User: The target is a DUF5678 domain-containing protein from Leptolyngbya, possibly just one domain of it. The binder is an antibody Fv.

Target sequence: MNTDVQTLAKIMEEDDRWLSDHFDELIDRYPGKIVAIKNSQLVGVGDSAAEVCRPFREAGDKVMPLVVAIPSATEWDNLWI

Starting binder: VH: DVQLQESGPGLVKPSQSLSLTCSVTGYSLSRPSYWNWIRQFPGNKLEWMGYIFSNGYTGYNPSLKNRVSITRDTSKNQFFLKLNSVTAEDTARYYCTRGQFVFEYWGQGTLVTVSA VL: DIVMTQSQKFMSTSVGDRVSITCKASQNIDTDLAWYQQKPGQSPKLLIYSADSRYTGVPDRFTGSGSGTDFTLTINNMKSEDLADYFCQQYDGLPYTFGAGTKLELK

Backbone model:
Amino acid sequence: MNTDVQTLAKIMEEDDRWLSDHFDELIDRYPGKIVAIKNSQLVGVGDSAAEVCRPFREAGDKVMPLVVAIPSATEWDNLWI
Amino acid sequence: DVQLQESGPGLVKPSQSLSLTCSVTGYSLSRPSYWNWIRQFPGNKLEWMGYIFSNGYTGYNPSLKNRVSITRDTSKNQFFLKLNSVTAEDTARYYCTRGQFVFEYWGQGTLVTVSA
Amino acid sequence: DIVMTQSQKFMSTSVGDRVSITCKASQNIDTDLAWYQQKPGQSPKLLIYSADSRYTGVPDRFTGSGSGTDFTLTINNMKSEDLADYFCQQYDGLPYTFGAGTKLELK
């Protein structure tokens, strides 16, 4: 129980780092999309959290991917003004 | 083990700016994550105001019409809310939170009253 | 904006009851829905995400159901510590939006 929690937290931490390192690339390639990241890889792209998580829920996976909304180009342009 | 604590003035005059600080312990703001401000009005209605991501990128609720800005200081492990041109309608309890899509960790909230 | 409607602001209940709180979205949000519990003087706490998934540490008497536009939070065997405000929240689109809340009260 406790060992499983520690393992899951560390895996998610590595995915969070991958996201930080690649966020500018994701903004360029997938503006306005939802992305899923697992094992330091992009594993899904879609239009909602439910969509990108569905394959993992249907597979019965115990460790869900990290799911991130990528702002649209319009949203980012306005925020920089 | 992540903890968030809001601080700032509890009383702000109309037309001035509201400024709040969220102090974070148990998680570094340098690590990739989303940090949010959410406010709760009298009558319990909740409104998501915006986020800042660890690299400094932000996203805001359009309803705030560019009055809002969220910034961070990773060396102090703090992030900040600024809301310009406040009116009595901005009176609320302000929470800082961690999360995207859903909000797992919340501060205790700080009441801000906008009154002459 | 996606409007989240909790049609009952107050619900009277008793310890041991099964209580169902409803939430309706103004458009299809698939399963991108969360539920929060807020006790007096406290911040909200996440209970359910993805419509039916319990967050860590949430007792199994709390169950979520629904998809599309109609969602339900059910509390089986209601306990006195479950007296609180309950909010739904959609995350299918920005801005994230919340229902106005449902307060559970003792009869």

What is the site like?

Model: It spans helices, strands and loops, mixing hydrophobic side chains with charged ones. The starting antibody has no reliable placement on the target. Every structure here, and every verdict on binding, comes from computation rather than measurement. Numbering is sequential along each chain, rather than following an antibody scheme.

User: The first trial makes heavy-chain L29I, T58I and Q100D. Is the predicted effect on affinity enhancing, neutral or detrimental?

Model: Detrimental. The edits branch a side chain differently in CDR-H1, remove a hydroxyl in CDR-H2 and add a negative charge in CDR-H3. Neither version docks convincingly, so contacts cannot explain the drop. The starting design remains the current lead.

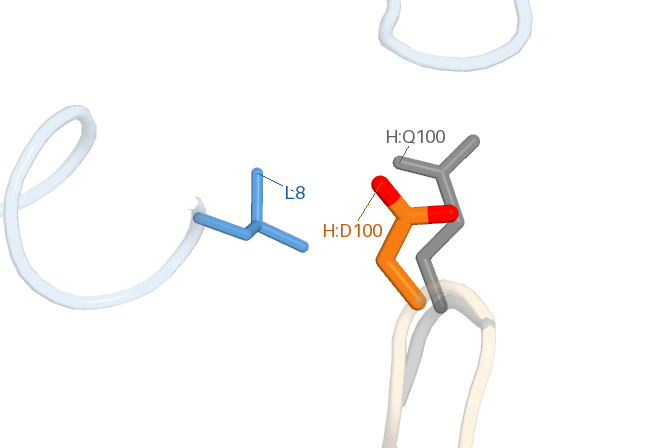
Heavy-chain Q100D near target Leu8, with the old binder laid onto the new pose (old side chain gray, new orange, target blue). The close-ups each come from a single predicted structure, whose polar contacts are dashed; the discussion ignores those that don't recur across predictions.

User: Do heavy-chain Y27K and N55Y with light-chain T31Y favour or disfavour binding?

Model: They are predicted to disfavour it. CDR-H1 trades a ring for a positive charge, while CDR-H2 and CDR-L1 gain rings. The placement stays uncertain, leaving no contact to blame.

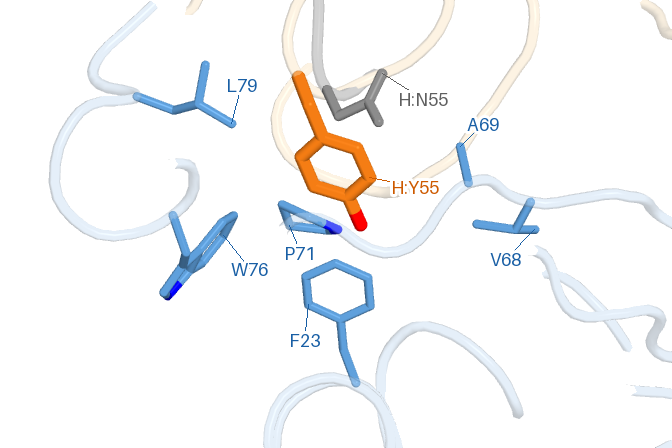
Heavy-chain N55Y near target Phe23, Pro71 and Trp76, with the old binder laid onto the new pose.

User: Any binding penalty from heavy-chain Y51L and light-chain D52F?

Model: Yes, a predicted penalty. Both put hydrophobic side chains in place of hydrogen-bonding ones, in CDR-H2 and CDR-L2, but without a dependable pose the cause is unclear.

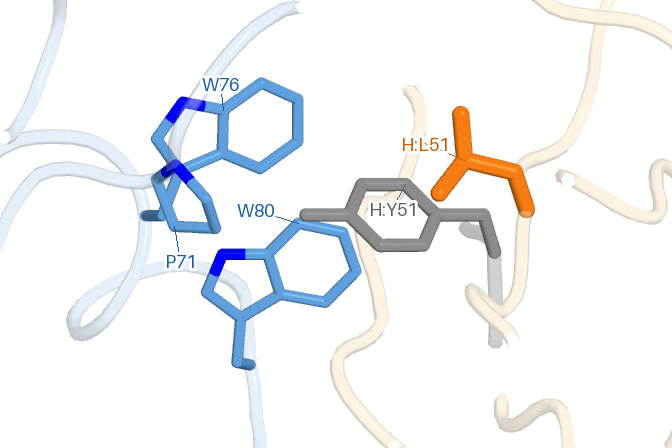
Heavy-chain Y51L with target Pro71, Trp76 and Trp80.

User: Are heavy-chain F53Y and Y60F with light-chain D32N tolerated without loss of affinity?

Model: No, modelled affinity falls. CDR-H2 gains one hydroxyl and loses another, and CDR-L1 loses a charge. There is still no trustworthy interface to interpret.

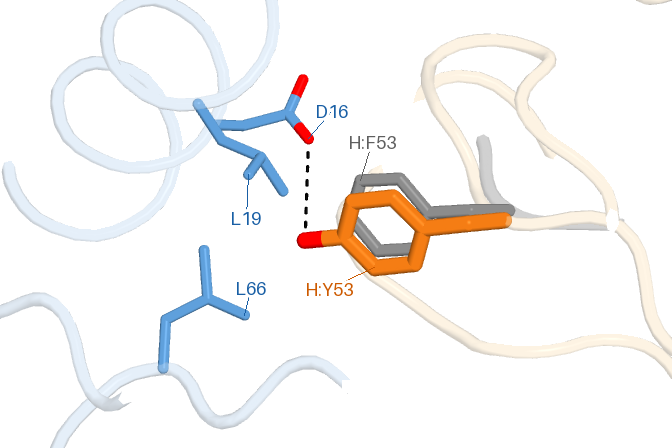
Heavy-chain F53Y near target Asp16, Leu19 and Leu66, with the old binder laid onto the new pose.

User: Do heavy-chain Q100N and V102Y with light-chain L94K make a better binder than the current lead?

Model: Yes, a far better one in the prediction, and a defined pose appears. In CDR-H3, heavy-chain Asn100 hydrogen-bonds to the backbone of target Ala69, while Tyr102 grazes target Val67 on the same strand. Light-chain Lys94, in CDR-L3, has no consistent partner. The shorter amide may suit that strand's backbone, though the edits share the credit. All are carried forward.

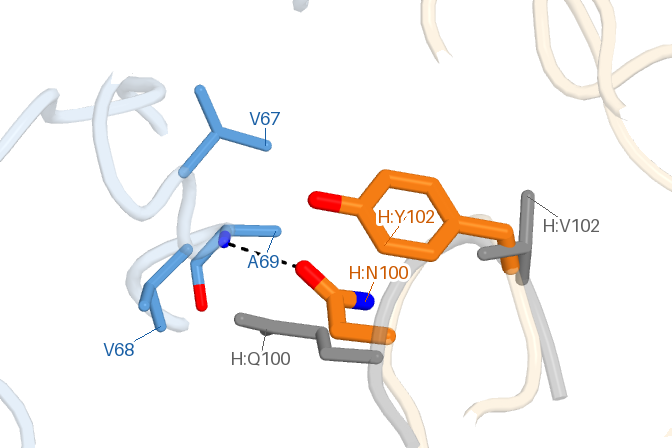
Heavy-chain Q100N and V102Y with target Val67, Val68 and Ala69.

User: Would heavy-chain R98K with light-chain Y49F and S53F compromise the hold on the target?

Model: Unlikely; the predicted hold is about the same. Heavy-chain Lys98 loses the arginine's salt bridge to target Asp16. Light-chain Phe49, in the framework, still lies against target Met64 but lacks the hydroxyl that bonded to its backbone. Light-chain Phe53 rests on target Arg57, Lys62 and Met64, much more contact than serine made. The pose shifts, and new packing may offset the lost polar bonds. The current lead stays.

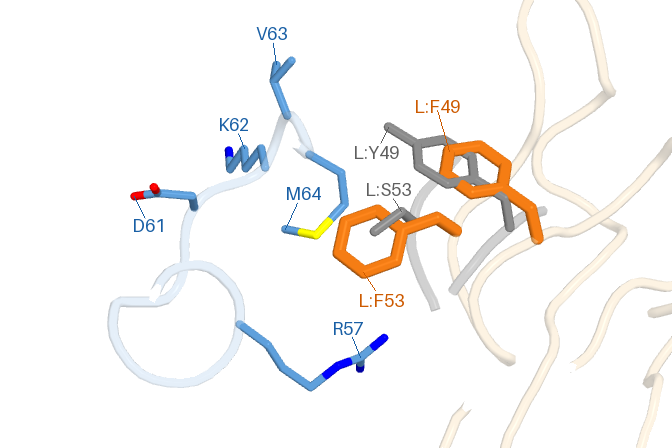
Light-chain S53F and Y49F with target Arg57, Lys62 and Met64.

User: How would you classify the effect of heavy-chain N55L and G56R?

Model: As enhancing predicted affinity, so both are kept. The edited CDR-H2 residues hardly explain it: Leu55 loses the asparagine's contacts with target Trp76 and Leu79, and Arg56 only brushes target Trp76 and Asp77. The gain may come from their neighbours, as heavy-chain Tyr51 now hydrogen-bonds to target Glu75, and Tyr57 leaves target Leu79 for Pro71 and Trp76. It comes despite heavy-chain Asn100 losing its backbone bond.

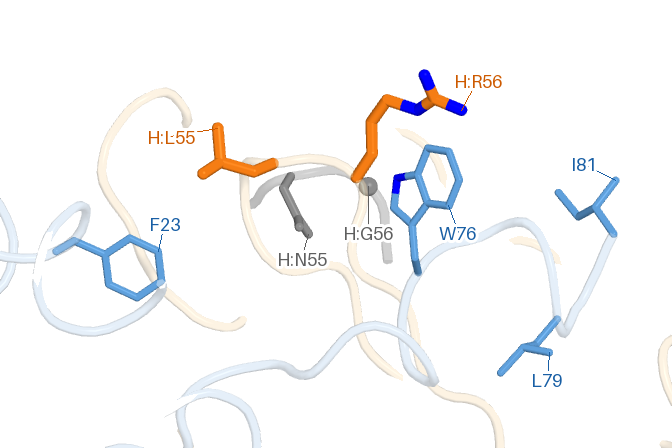
Heavy-chain N55L and G56R with target Phe23, Trp76 and Leu79.

User: Is binding favoured or disfavoured by heavy-chain Y51R with light-chain Y49I and S53Y?

Model: Disfavoured, by the prediction. Heavy-chain Arg51 leans on target Trp76 instead of bonding to Glu75. Light-chain Ile49 loses hold of target Met64, and light-chain Ser50 drops its hydrogen bond to target Arg57. Light-chain Tyr53 adds packing and backbone bonding along the target's Lys62 to Met64 loop, apparently too little to compensate.

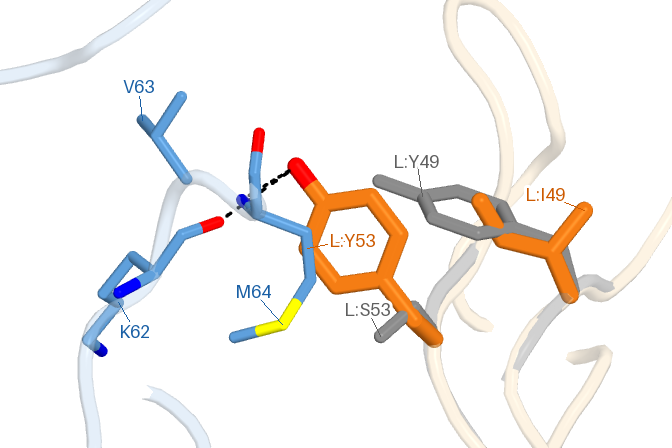
Light-chain S53Y and Y49I with target Lys62, Val63 and Met64.

User: Is there a penalty for heavy-chain F53S with light-chain D30Q and Y49F?

Model: Yes, a large predicted one, and the pose becomes unreliable. The edits remove the heavy-chain ring covering target Phe23 and Pro71, the light-chain charge paired with target Arg54, and the hydroxyl bonded to target Met64. Light-chain Y49F also appeared in a neutral trial, so suspicion falls more on the other two.

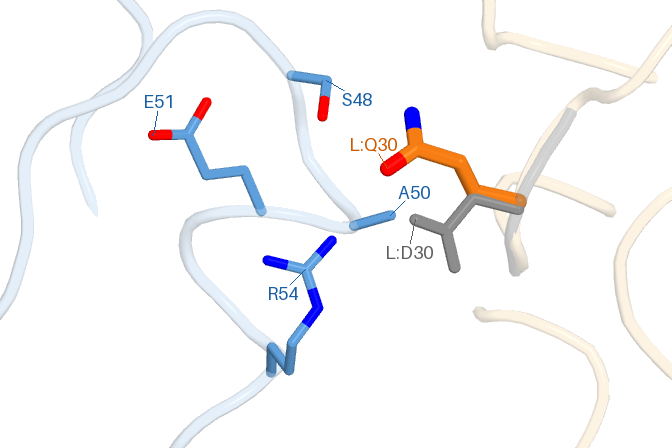
Light-chain D30Q near target Ala50 and Arg54, with the variant laid onto the earlier design's pose.

User: Are heavy-chain R56G and Y57P with light-chain D92S tolerated?

Model: Yes, and predicted affinity even improves, making this the current lead. Heavy-chain position 56 returns to glycine, just skimming target Leu79. Heavy-chain Pro57 keeps the tyrosine's contacts with target Pro71 and Trp76, though not Ile27. Light-chain Ser92 gives up a faint touch on target Ser48. Heavy-chain Asn100 regains its bond to target Ala69, while heavy-chain Thr58 and light-chain Lys94 lose theirs to target Glu75. Flexible glycine beside rigid proline may seat CDR-H2 better, but no edit is isolated.

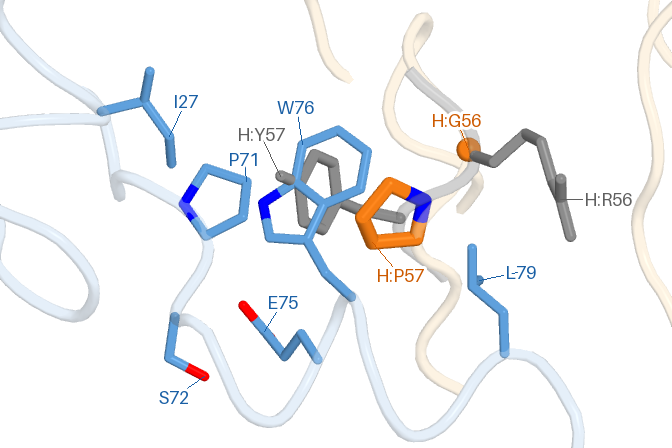
Heavy-chain Y57P and R56G with target Pro71, Trp76 and Leu79.

User: Does the version with heavy-chain R31S and light-chain D52Y and Y55F beat the current lead?

Model: No, it is a poorer binder in the model. Heavy-chain Ser31 cannot reproduce the arginine's salt bridge to target Asp16 and loses its hydrogen bond to Ser20; heavy-chain Tyr27 also leaves that aspartate. Light-chain Tyr52 merely rests on target Arg57, where aspartate paired with its charge. Light-chain Phe55 still meets target Met12. The broken charge pairs probably outweigh a new bond from light-chain Thr31 to target Arg57.

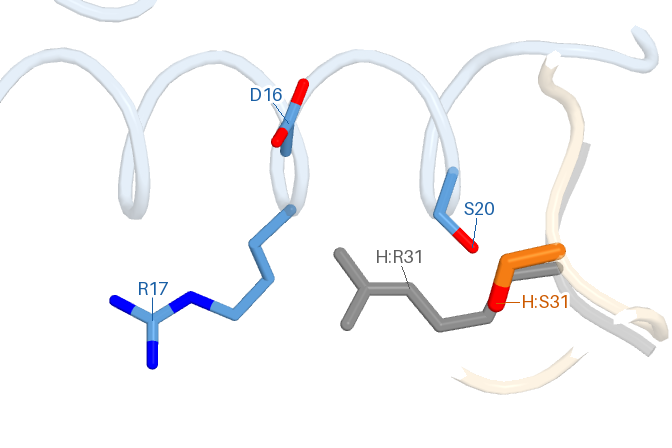
Heavy-chain R31S with target Asp16, Arg17 and Ser20.

User: Would heavy-chain Y27N and N100L with light-chain D32L weaken the hold?

Model: Yes, severely, the prediction says, and the antibody sits differently. Heavy-chain Asn27 loses the tyrosine's grip on target Asp16. Heavy-chain Leu100 moves from target Ala69 to Pro71, Trp76 and Asn78, and light-chain Leu32 from target Ala50 to Ala73 and Thr74. Leucine side chains cannot hydrogen-bond to backbone as their predecessors did, which may help unseat the pose.

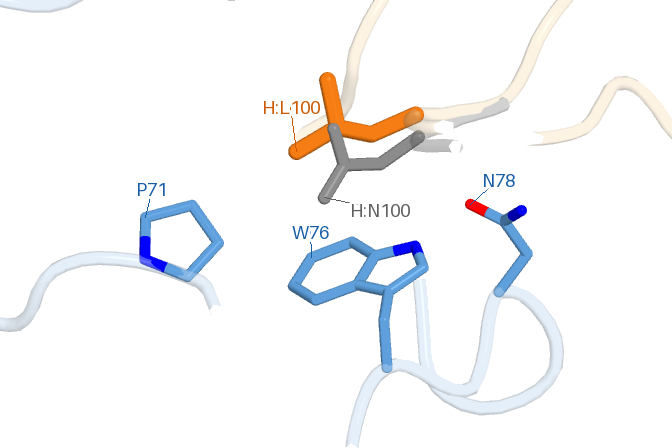
Heavy-chain N100L near target Pro71, Trp76 and Asn78, with the old binder laid onto the new pose.

User: Enhancing, neutral or detrimental: heavy-chain F53Y and F101Y with light-chain S50Y?

Model: Strongly detrimental to predicted binding, with no credible pose left. Heavy-chain Phe101 lay against target Ile34, Val67, Val68 and Ala69, and Phe53 against target Phe23 and Pro71. Such hydrophobic surfaces may accommodate added hydroxyls poorly. Light-chain Ser50 hydrogen-bonded to target Arg57, where tyrosine could be too bulky. Any of these could be responsible.

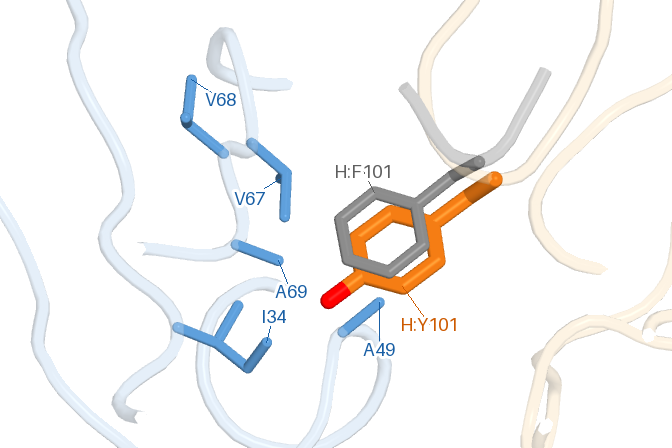
Heavy-chain F101Y with target Ile34, Val67, Val68 and Ala69.

User: Do heavy-chain R31E with light-chain D32L and T56I help or hinder binding?

Model: They hinder predicted binding greatly. Heavy-chain Glu31 still bonds to target Ser20, but loses the salt bridge to Asp16 and probably repels it. Heavy-chain Tyr27 and Asn100 lose their bonds too. Light-chain Leu32 touches target Ala49 and Ala50 without the former backbone bond. Light-chain Ile56 extends its contact from target Leu8 and Met12 to Val5 and Ala9, which does not rescue the design.

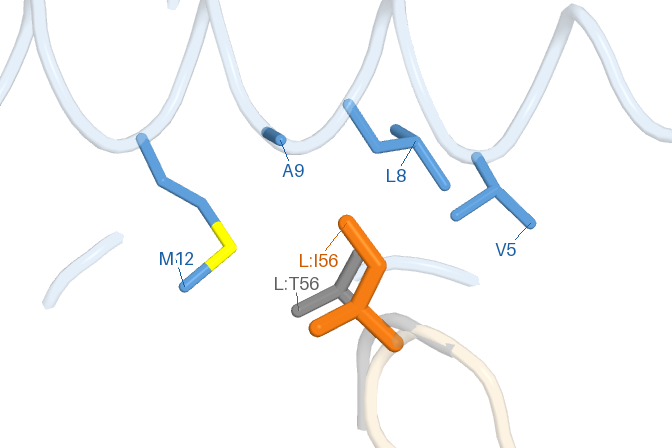
Light-chain T56I with target Val5, Leu8, Ala9 and Met12.

User: Any cost to binding from heavy-chain P32G and L55G?

Model: Yes, a large computed cost. In the current lead, heavy-chain Pro32 presses on target Ser20 and Phe23, and Leu55 has settled against target Phe23 and Trp76. The glycines make only glancing contact, and heavy-chain Tyr27 and Arg31 both release target Asp16. Removing these side chains plausibly uncovers the hydrophobic patch and loosens CDR-H1.

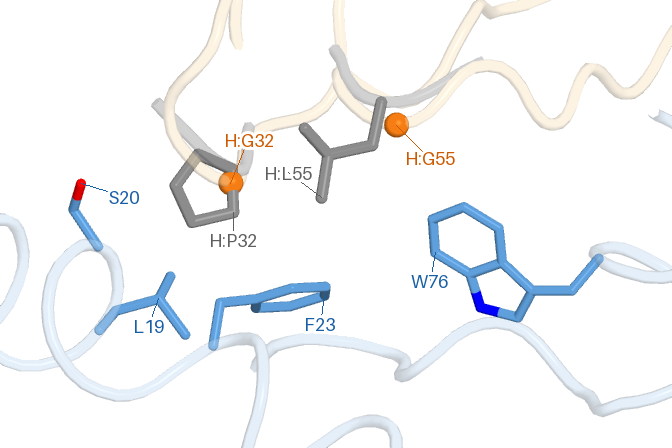
Heavy-chain P32G and L55G with target Ser20, Phe23 and Trp76.

User: Does affinity survive heavy-chain P57F with light-chain S53Q and Y55I?

Model: No, predicted affinity drops sharply. Heavy-chain Phe57 adds contact with target Ile27, Glu75 and Leu79, but heavy-chain Leu55 comes off target Phe23, and Asn100 switches from target Ala69 to Val67. Light-chain Gln53 trades serine's bond to the target Lys62 backbone for contact with Met64, Ile55 loses target Met12, and Tyr49 loses its backbone bond. The wider contact seemingly cannot repay these scattered losses.

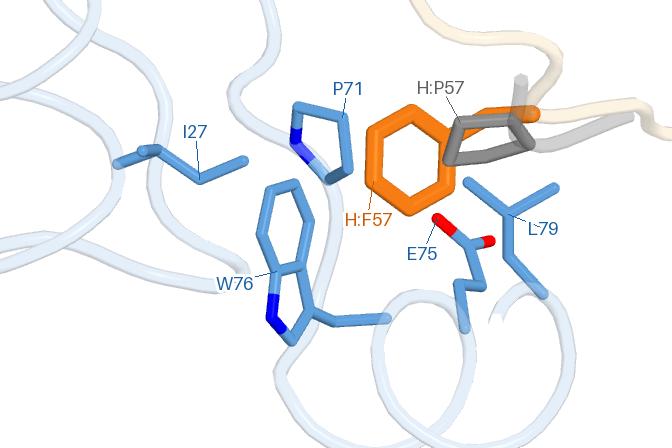
Heavy-chain P57F with target Ile27, Pro71, Trp76 and Leu79.

User: Do light-chain T31L, Y49S and T56N give a better binder?

Model: No, it is predicted to be on par, so the current lead stays. Light-chain Leu31 rests on target Arg57 as threonine did. Light-chain Ser49 loses target Met64, while Asn56 keeps target Leu8, leaves Met12 and bonds to the Val5 backbone. Either that bond compensates or the framework tyrosine contributes little.

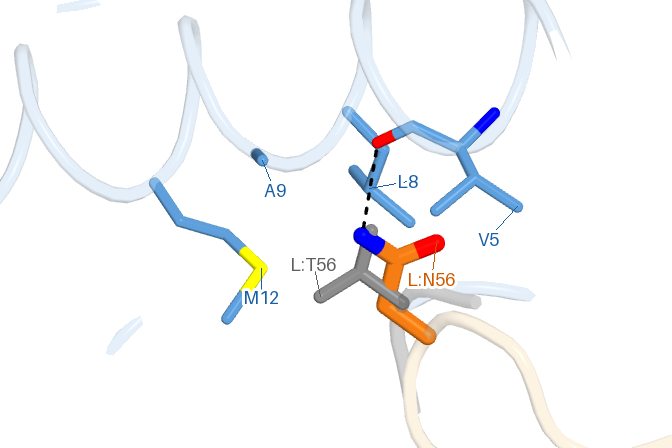
Light-chain T56N with target Val5, Leu8 and Met12.

User: Would heavy-chain P57Q and G59S compromise the hold?

Model: Unlikely; the modelled hold is about the same, and neither edit is kept. Heavy-chain Gln57 retains target Pro71 and exchanges Trp76 for Glu75 and Leu79, so proline appears not to be essential. Heavy-chain position 59 makes no lasting contact as glycine or serine.

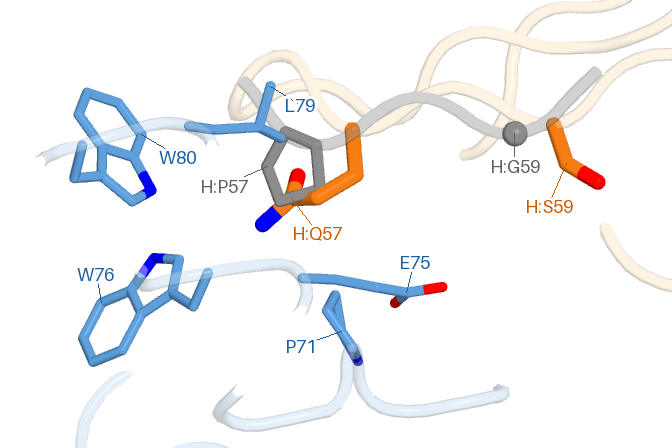
Heavy-chain P57Q and G59S with target Pro71, Glu75, Trp76 and Leu79.

User: Which design is best overall?

Model: The one carrying heavy-chain N55L, Y57P, Q100N and V102Y with light-chain D92S and L94K. It is predicted to bind far better than the start, with a confidently modelled interface.

Final binder: VH: DVQLQESGPGLVKPSQSLSLTCSVTGYSLSRPSYWNWIRQFPGNKLEWMGYIFSLGPTGYNPSLKNRVSITRDTSKNQFFLKLNSVTAEDTARYYCTRGNFYFEYWGQGTLVTVSA VL: DIVMTQSQKFMSTSVGDRVSITCKASQNIDTDLAWYQQKPGQSPKLLIYSADSRYTGVPDRFTGSGSGTDFTLTINNMKSEDLADYFCQQYSGKPYTFGAGTKLELK

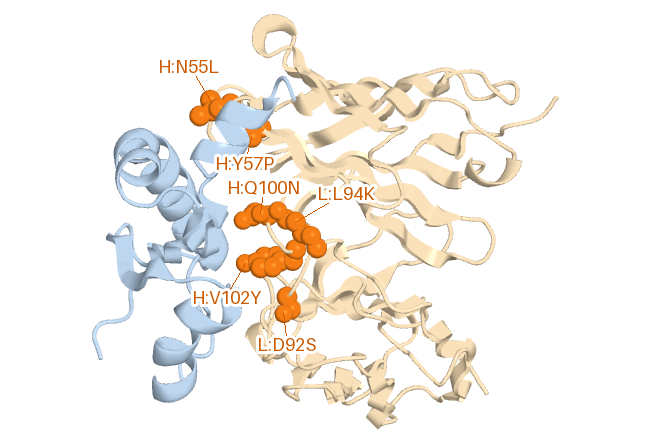
The final complex, with the target pale blue, the binder pale orange and side chains that differ from the start as orange spheres.

User: What does this target want from a binder?

Model: Edits came in groups, so individual roles are inferred. The predictions favour hydrophobic cover in two places: heavy-chain Phe101 on the target strands at Ile34 and Val67 to Ala69, and heavy-chain Pro32, Phe53, Leu55 and Pro57 across target Phe23, Pro71 and Trp76.

They also favour complementary charge. Heavy-chain Arg31 and Arg98 meet target Asp16, supported by heavy-chain Tyr27, while light-chain Asp30 and Asp52 meet target Arg54 and Arg57. Compact polar side chains suit the target's backbone: heavy-chain Asn100 at Ala69, and light-chain Asp32 at Ala50 and Ser53 at Lys62. Light-chain Tyr55 supplies a ring against target Met12.

Light-chain positions 31, 49 and 56 and heavy-chain position 59 look more forgiving. The predictions argue against removing or reversing the charge at heavy-chain position 31, shrinking or adding hydroxyls to the hydrophobic contacts, and putting leucine in place of heavy-chain Asn100 or light-chain Asp32.